Mutating a nanobody against a Superfamily I helicase

The starting design was a nanobody (VHH) of 124 residues, modelled against a patch of strands and loops on a Superfamily I DNA and RNA helicase from the Terrabacteria group.

The target sequence, which may be one domain of the helicase: MAELAPLTWTFIKECPIPNDVASLLLPGEEAKAAYATIRDSAIFTNKRLIVRDAQGLTGKKVEIYTLPYSSIVMWSTENAGSFLDFNAEVELWTKAGHIKVNLKKGVDIRKFDRLIAEAIL

The starting design: QVQLQESGGGLVQTGGSLRLSCKASGRGAILIEVAWSRQAPGKQREFVASILWLDSSTYYSGSVKGRFTVSRDNAKETVYLQMNDLKPEDSAVYYCAAEWYVPIGGGYELKVYWGRGTQVTVSS

Predicted complex (target, then binder):
């Protein structure tokens, strides 16, 4: 697995699929679920995970990541071991490197894990 | 810079009320969540209540639900814990903690900052 700088995403709460998502999708692609991120949203489709979140020094830029599910080699889920941990964690090992996903209390980790499993398998 | 300061602890009789405050300031950082926890002597620290900054969603432990309320005042950058119908079991040091998305170099990281704690003592 290639060693890259840690990429970290934070999913705060499940939300309705944003209205602008349809214009991003290809024919035959459909959105399955969406999550609020710190500055925007993340969208599970039947093909890929699209993550739109704040990046850069000023926090004003919103980067859009597309992660094809076929790029995911392995993933793990870890509930918060104590409530002093603010986040549950999901780690994705991908062809582009290791990605850490923080899930806030508003995110059902079991549903989240199922979304990944259904997308990959 | 992120700073946390709790206040409002003290001695109160069973059935009484207290309001704790946590001033949470952080220039250049994005506040994600503020949580209250508590620790009684000889016990592990436990979750009490929290508030998400995005939409003010609140979460409570079962032991305080219905009696405690977490709220925020954006103008003062302050989170409150209103504690009603206090019981001797509520005696503990109460800690404010906040998770921030903090600028570091060319990106951001999630970091948790803890306050020093404030003592709450509920007498019989």
């Amino acid at each position: 697995m290639a060693e890259l700088a840690p990429l970290t995403w934070t999913f705060i709460k499940e939300c309705p699929i944003p209205n602008d998502v349809a214009s991003l999708l290809l024919p035959g692609e459909e959105a399955k679920a969406a999550y609020a991120t710190i500055r925007d949203s993340a969208i599970f489709t039947n093909k890929r995970l699209i993550v739109r979140d704040a990046q850069g020094l000023t926090g004003k830029k919103v980067e859009i990541y597309t992660l094809p599910y076929s790029s995911i080699v392995m993933w793990s889920t870890e509930n918060a071991g104590s409530f002093l941990d603010f986040n549950a964690e999901v780690e994705l090992w991908t062809k582009a490197g290791h990605i850490k996903v923080n899930l806030k209390k508003g995110v059902d980790i079991r549903k989240f894990d199922r979304l990944i499993a259904e997308a990959i398998l | 810079q992120v700073q946390l300061q709790e206040s409002g602890g003290g001695l109160v009789q069973t059935g009484g009320s207290l309001r704790l405050s946590c001033k949470a300031s952080g220039r250049g950082a994005i506040l994600i969540e503020v949580a209250w926890s508590r620790q009684a002597p000889g016990k592990q620290r436990e979750f009490v209540a929290s508030i998400l900054w995005l939409d003010s969603s609140t979460y409570y432990s079962g032991s305080v639900k219905g009696r405690f309320t977490v709220s925020r005042d954006n103008a003062k950058e302050t989170v409150y814990l209103q504690m009603n119908d206090l019981k001797p079991e509520d005696s503990a040091v109460y800690y404010c903690a906040a998770e921030w998305y903090v600028p570091i170099g060319g990106g951001y990281e999630l970091k948790v900052y803890w306050g020093r704690g404030t003592q709450v003592t509920v007498s019989s």

Every structure and binding outcome described here came from computation, and none was measured. Residues are numbered sequentially along each chain, not by an antibody scheme.

The binder gathered Glu33, Ala35, Ala97, Glu99 and Val112 around the target's Phe86, while framework residues Arg45 and Trp114 lay against the target's Leu84. Its acidic side chains paired with target lysines: Glu33 with Lys104 and Lys105, Glu99 with Lys104, and Asp55 with Lys13. The binder's Ile32 and Tyr101 rested on the target's Ile38.

1. The first mutant carried Tyr101Arg, in CDR3, where the tyrosine had leaned on the target's Ile38. Should this mutation be adopted, the prediction ran, the target would be held far more weakly. No reliable complex emerged, so the arginine's contacts were unknown. A positive charge near the target's Arg39 may have been repelled. The starting design was kept.

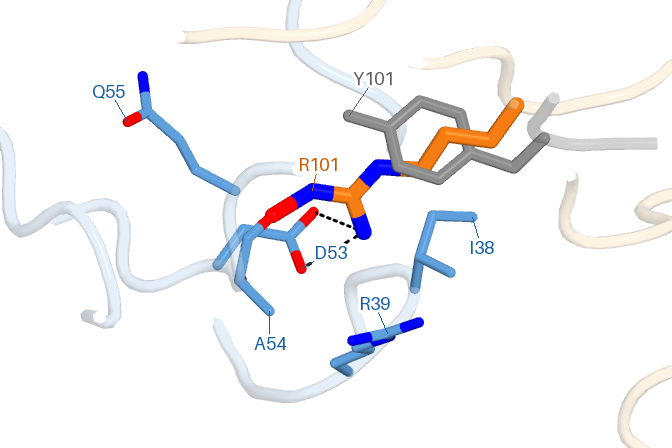
Tyr101Arg, with the old side chain in gray, the new one in orange, and target residues including Ile38 and Arg39 in blue. Each close-up shows one of several predicted models, with close polar atoms joined by dashes; the text goes by what most predictions agree on, which may be fewer bonds.

2. Leu110Gln changed a CDR3 leucine that touched Thr10 and Asn102 on the target's strands. The prediction flagged it as probably making no difference to affinity. The glutamine formed hydrogen bonds to both residues and lay against the target's Thr10 and Ile38. These polar partners suit an amide, but the new bonds may only have repaid the cost of removing water from it. Leucine was retained.

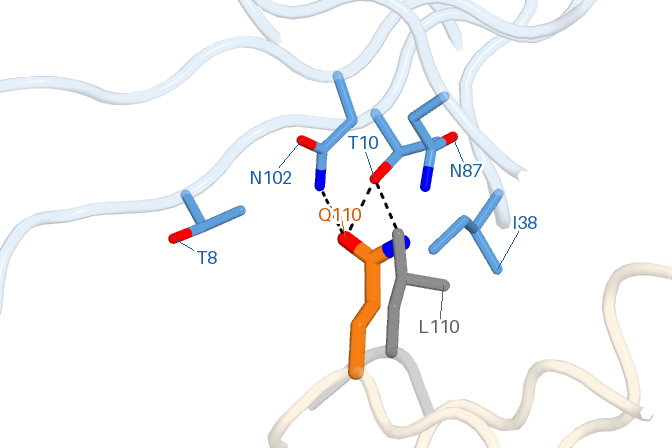
Leu110Gln among target residues including Thr10, Ile38 and Asn102.

3. Glu33Tyr replaced the CDR1 glutamate that contacted the target's Phe86 and formed salt bridges with Lys104 and Lys105. The mutant's computed affinity fell sharply, and the binder could not be placed with confidence. A neutral, bulky ring cannot balance neighbouring lysines as a carboxylate does, so lost charge and added size were both plausible causes. The mutation was discarded.

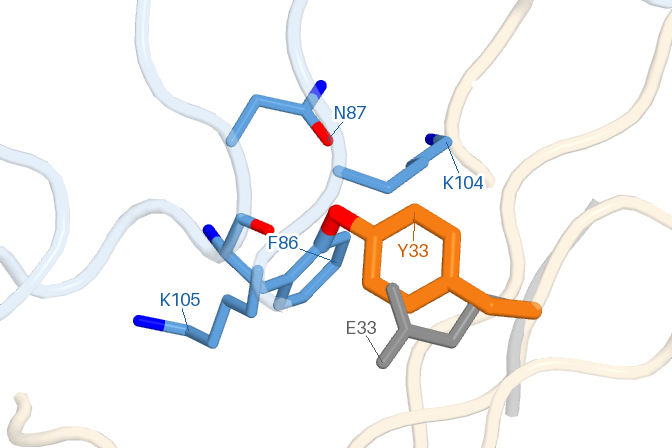
Glu33Tyr beside the target's Phe86, Asn87, Lys104 and Lys105.

4. Pro103Asp and Leu110Phe were made together in CDR3. The proline had no consistent contact with the target, and the leucine met the target's Thr10 and Asn102. If both were applied, binding was expected to drop steeply. The model gave no trustworthy arrangement of the two chains. Removing the proline might have loosened the loop, or the phenyl ring might have crowded the strands, but the effects could not be separated. Neither mutation was kept.

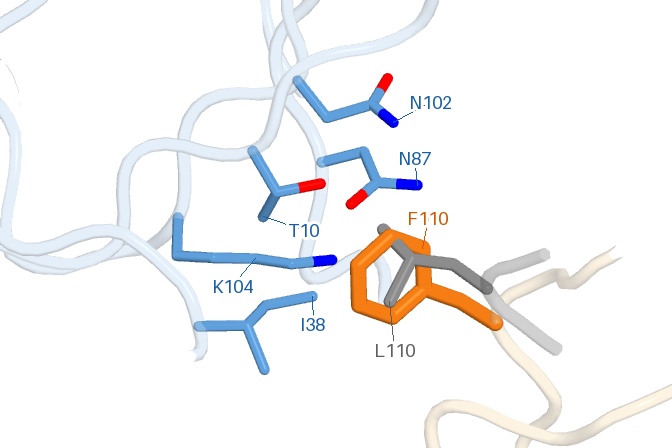
Leu110Phe with target residues including Thr10, Ile38 and Asn102.

5. Ser57Pro and Tyr59Asn altered CDR2, where the serine grazed the target's Lys13 and the tyrosine covered Lys105 and Gly106. The sequence containing both was predicted to bind far more loosely, with no well-defined position on the target. Proline restricts the backbone and asparagine offers much less surface than tyrosine, so either could have been responsible. The pair was dropped.

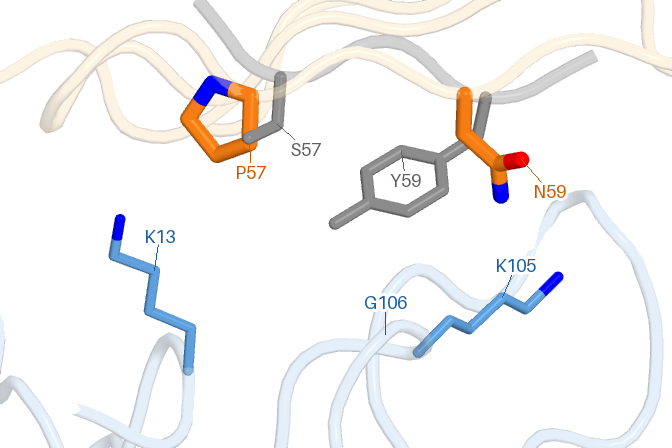
Ser57Pro and Tyr59Asn near the target's Lys13, Lys105 and Gly106.

6. Ile32Phe enlarged a CDR1 residue that sat against the target's Ile38 and Lys104. Applied to this binder, it was predicted to be highly detrimental, and no dependable contacts could be read from the model. Because both side chains are hydrophobic, shape was the likelier problem: a rigid ring may not have fitted where the smaller, branched isoleucine did. Isoleucine stayed.

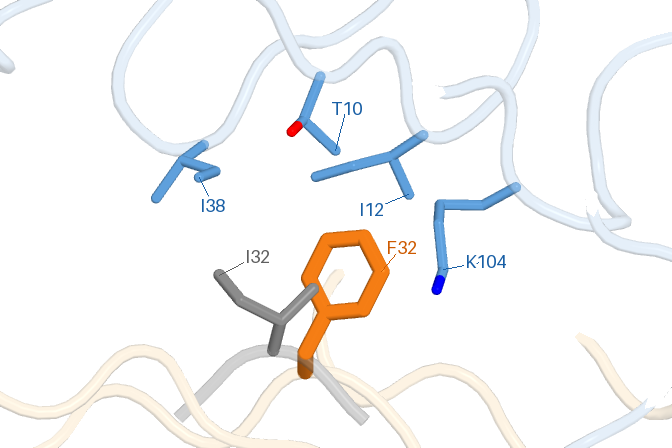
Ile32Phe among the target's Thr10, Ile12, Ile38 and Lys104.

7. Glu33Asp shortened the acid that bridged the target's Lys104 and Lys105, while Tyr101His put a smaller ring beside the target's Ile38. Were both adopted, the target was expected to be held more weakly. Asp33 still touched the target's Phe86 and paired with Lys104, but it lost the packing against Lys104 and the salt bridge to Lys105. His101 preserved the Ile38 contact. This suggested that reach mattered as well as charge at position 33, although the histidine could have contributed. The starting design remained the best design so far.

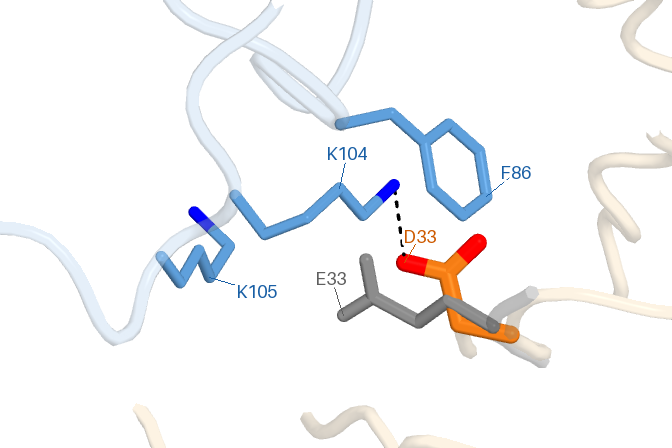
Glu33Asp beside the target's Phe86, Lys104 and Lys105.

8. Ser57Tyr placed a large ring at the CDR2 position that had only brushed the target's Lys13. The calculation marked it as probably leaving affinity unchanged. Tyr57 lay against Lys13, and the binder's Tyr59 gained a hydrogen bond to the backbone of the target's Gly106. Meanwhile the binder's Leu52 lost contact with the target's Lys104, so gains and losses may have cancelled. The mutation was not carried forward.

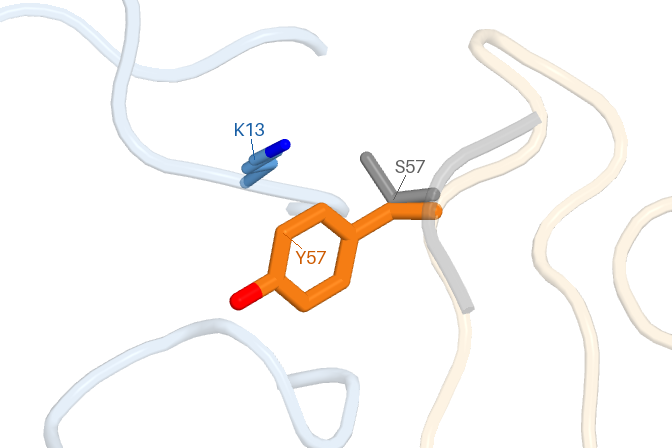
Ser57Tyr next to the target's Lys13.

9. Leu52Gln, in CDR2, was combined with Val112Tyr, in CDR3. The leucine had touched the target's Ile12 and Lys104, and the valine its Phe86. This mutant's predicted affinity was roughly maintained. Gln52 kept the Lys104 contact but gave up Ile12, whereas Tyr112 stayed on Phe86 and added a hydrogen bond to the target's Asn87. Both changes may have been harmless, or one may have offset the other. Neither was retained.

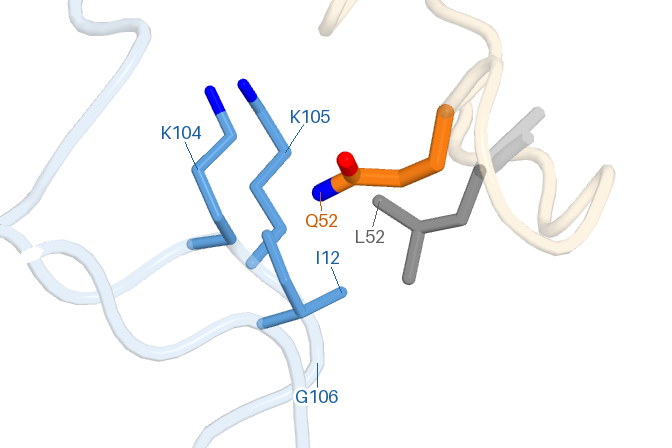
Leu52Gln with the target's Ile12, Lys104, Lys105 and Gly106.

10. Ser50Tyr changed a CDR2 serine in marginal contact with the target's Lys105. With it came Glu99Trp, at a CDR3 glutamate that touched the target's Phe86, hydrogen-bonded to Asn87 and paired with Lys104. With both applied, modelled binding went down greatly, and no convincing complex formed. Losing so well connected an acid was a likely cause, though either new ring could also have clashed. Both were rejected.

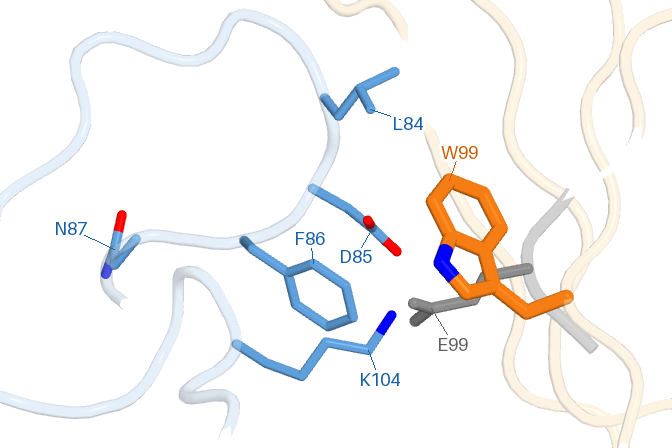
Glu99Trp among target residues including Phe86, Asn87 and Lys104.

11. Ile30Lys introduced a charge at a CDR1 position that lightly touched the target's Ile38 and Arg39. The sequence containing it was computed to bind about as tightly as before. The lysine donated a hydrogen bond to the backbone of Ile38. Such a bond from a flexible side chain competes with water, which may explain why it brought no clear benefit. Isoleucine was left in place.

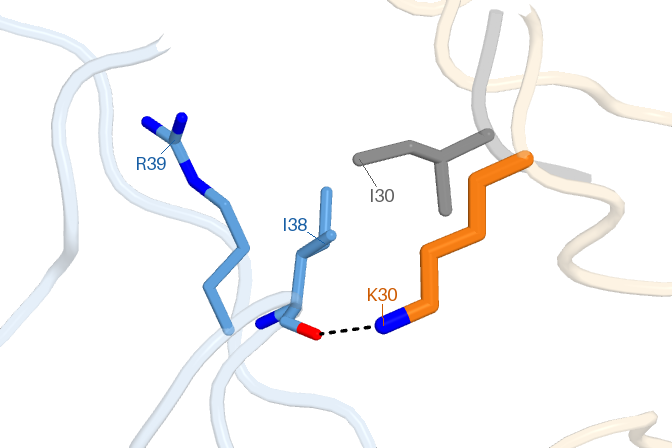
Ile30Lys near the target's Ile38 and Arg39.

12. Tyr101Thr and Leu110Lys changed two CDR3 residues, the former in contact with the target's Ile38 and the latter with Thr10 and Asn102. The mutant's predicted affinity decreased greatly, and its placement on the target was uncertain. Threonine may have surrendered packing without supplying anything in return, and lysine may have been unwelcome on a surface already rich in positive charge. The starting design still stood.

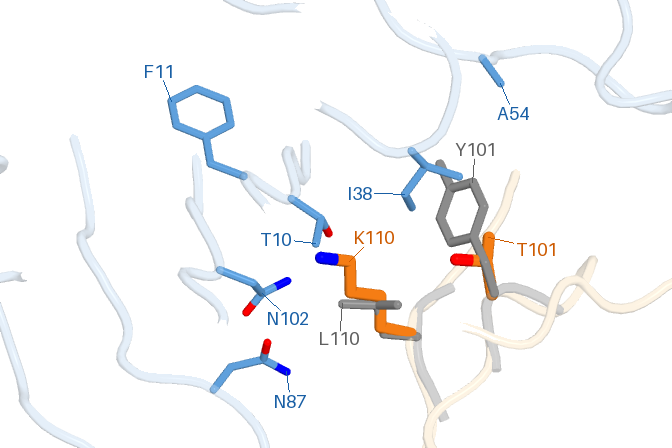
Tyr101Thr and Leu110Lys, with the mutant laid onto the earlier design's pose, near target residues including Thr10, Ile38 and Asn102.

13. Leu54Tyr, in CDR2, was paired with Ala98Ser, in CDR3. The leucine had only skimmed the target's Ile12 and Ala36, and the alanine its Phe86. In this binder, the pair was predicted to benefit binding. Tyr54 settled against the target's strand residues Ile12, Lys13 and Ala36, while Ser98 remained at the fringe of Phe86. The longer ring plausibly covered surface that leucine could scarcely reach, although a contribution from the serine was not excluded. This mutant became the best design so far, and both mutations were carried forward.

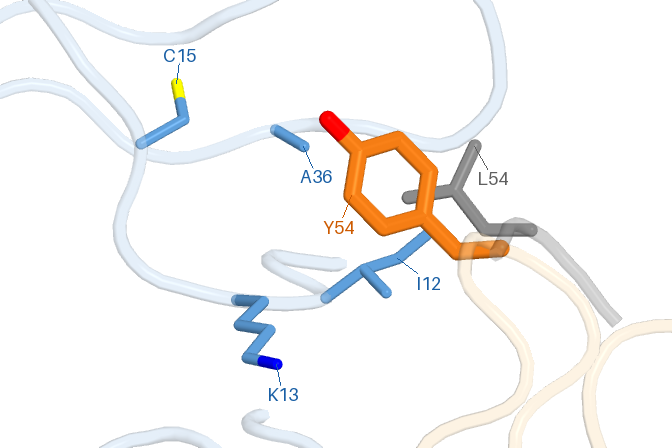
Leu54Tyr beside the target's Ile12, Lys13, Cys15 and Ala36.

14. On that background, Asp55Asn neutralised the CDR2 aspartate that lay against the target's Lys13 and formed a salt bridge with it. Tyr108Trp enlarged a CDR3 ring that touched the target's Gly59. Should both be adopted, the predicted hold on the target would be far weaker. No binding geometry could be assigned with confidence. The missing charge and the larger indole were each reasonable explanations, and neither mutation was kept.

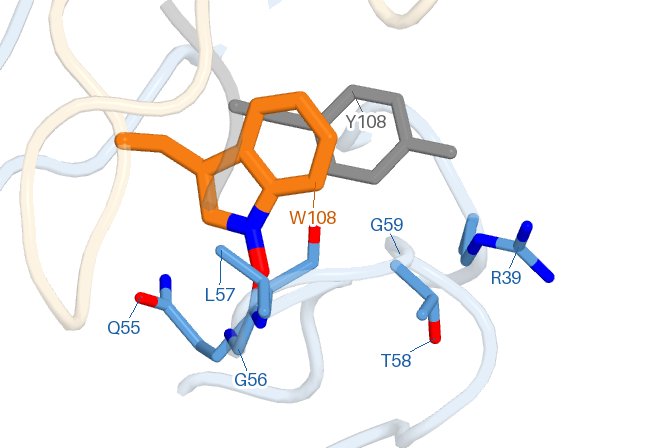
Tyr108Trp with the target's Arg39 and the stretch from Gln55 to Gly59.

15. Tyr54Leu restored leucine where the tyrosine had covered the target's Ile12, Lys13 and Ala36, and Val112Thr made a side chain on the target's Phe86 more polar. The prediction flagged a loss of affinity relative to the best design so far. Leu54 held only Ile12, while Thr112 still met Phe86. Since Ser98 was still present, the result supported a role for Tyr54, but a hydroxyl beside the phenyl ring may also have carried a cost. Tyr54 and Val112 were retained.

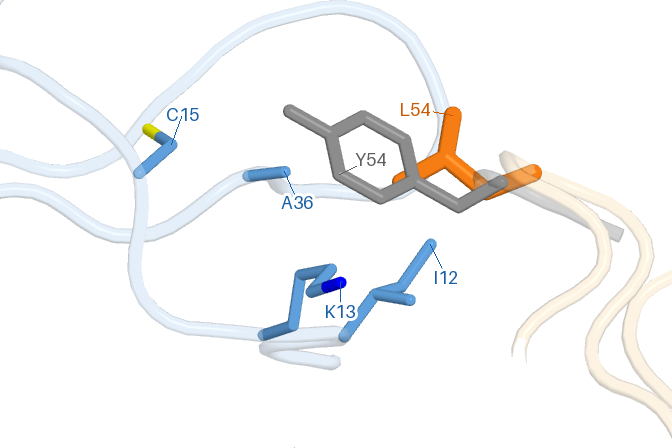
Tyr54Leu beside the target's Ile12, Lys13, Cys15 and Ala36.

16. Tyr101Asp replaced a CDR3 tyrosine that, in the best design so far, touched the target's Ile38 and Ala54 and hydrogen-bonded to the Ala54 backbone. If this mutation was applied, binding was predicted to go up. Asp101 kept the Ile38 contact and formed a salt bridge with the target's Arg39. The binder's Tyr108 also came to rest on Arg39, while its Arg45 lost contact with the target's Phe83. Charge pairing probably outweighed the loss of the ring, a reading consistent with the poor prediction for arginine here. The mutation was adopted.

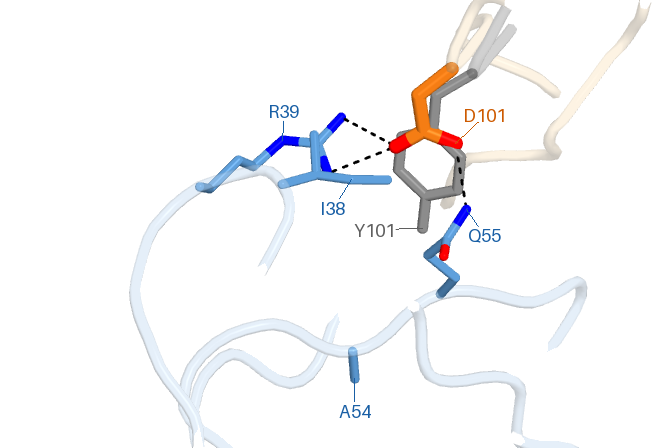
Tyr101Asp among the target's Ile38, Arg39, Ala54 and Gln55.

The best design overall therefore carried Leu54Tyr, Ala98Ser and Tyr101Asp. It was predicted to bind far better than the starting design, although its modelled interface was only moderately confident.

Its sequence: QVQLQESGGGLVQTGGSLRLSCKASGRGAILIEVAWSRQAPGKQREFVASILWYDSSTYYSGSVKGRFTVSRDNAKETVYLQMNDLKPEDSAVYYCASEWDVPIGGGYELKVYWGRGTQVTVSS

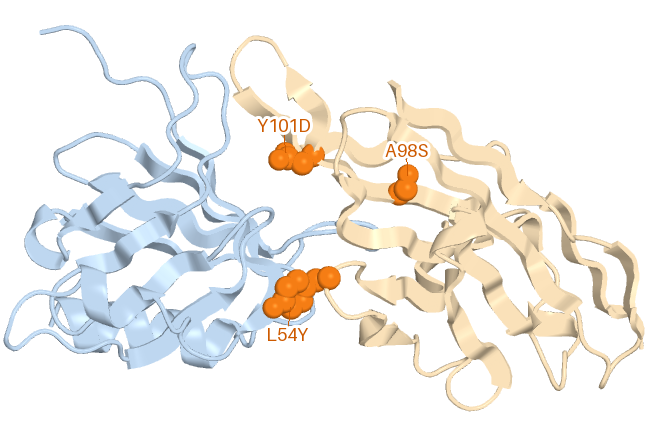
The whole final complex, with the target in pale blue, the binder in pale orange, and the side chains changed by Leu54Tyr, Ala98Ser and Tyr101Asp as orange spheres.

Against this target, the predictions favored a binder that answered basic residues with well-placed acids: Glu33 for the target's Lys104 and Lys105, Glu99 for Lys104, Asp55 for Lys13, and Asp101 for Arg39. The evidence was clearest at binder positions 33 and 101, which were each mutated alone, and position 33 appeared to need the full length of glutamate.

Around these charges, the predictions favored closely fitted packing. The binder's Ile32 suited the space by the target's Ile38 and Lys104, Tyr54 covered the strand surface at Ile12 and Ala36, and Tyr59 lay over Lys105 and Gly106. The binder's small, nonpolar Ala35, Ala97 and Val112 flanked the target's Phe86.

Extra hydrogen bonds from binder positions 30, 110 and 112 came with no clear predicted gain. The predictions argued against a positive charge at position 101 and aromatic rings at 32 or 33. Less certainly, because the mutations came in pairs, they also argued against removing the acids at 55 and 99, or placing phenylalanine or lysine at 110.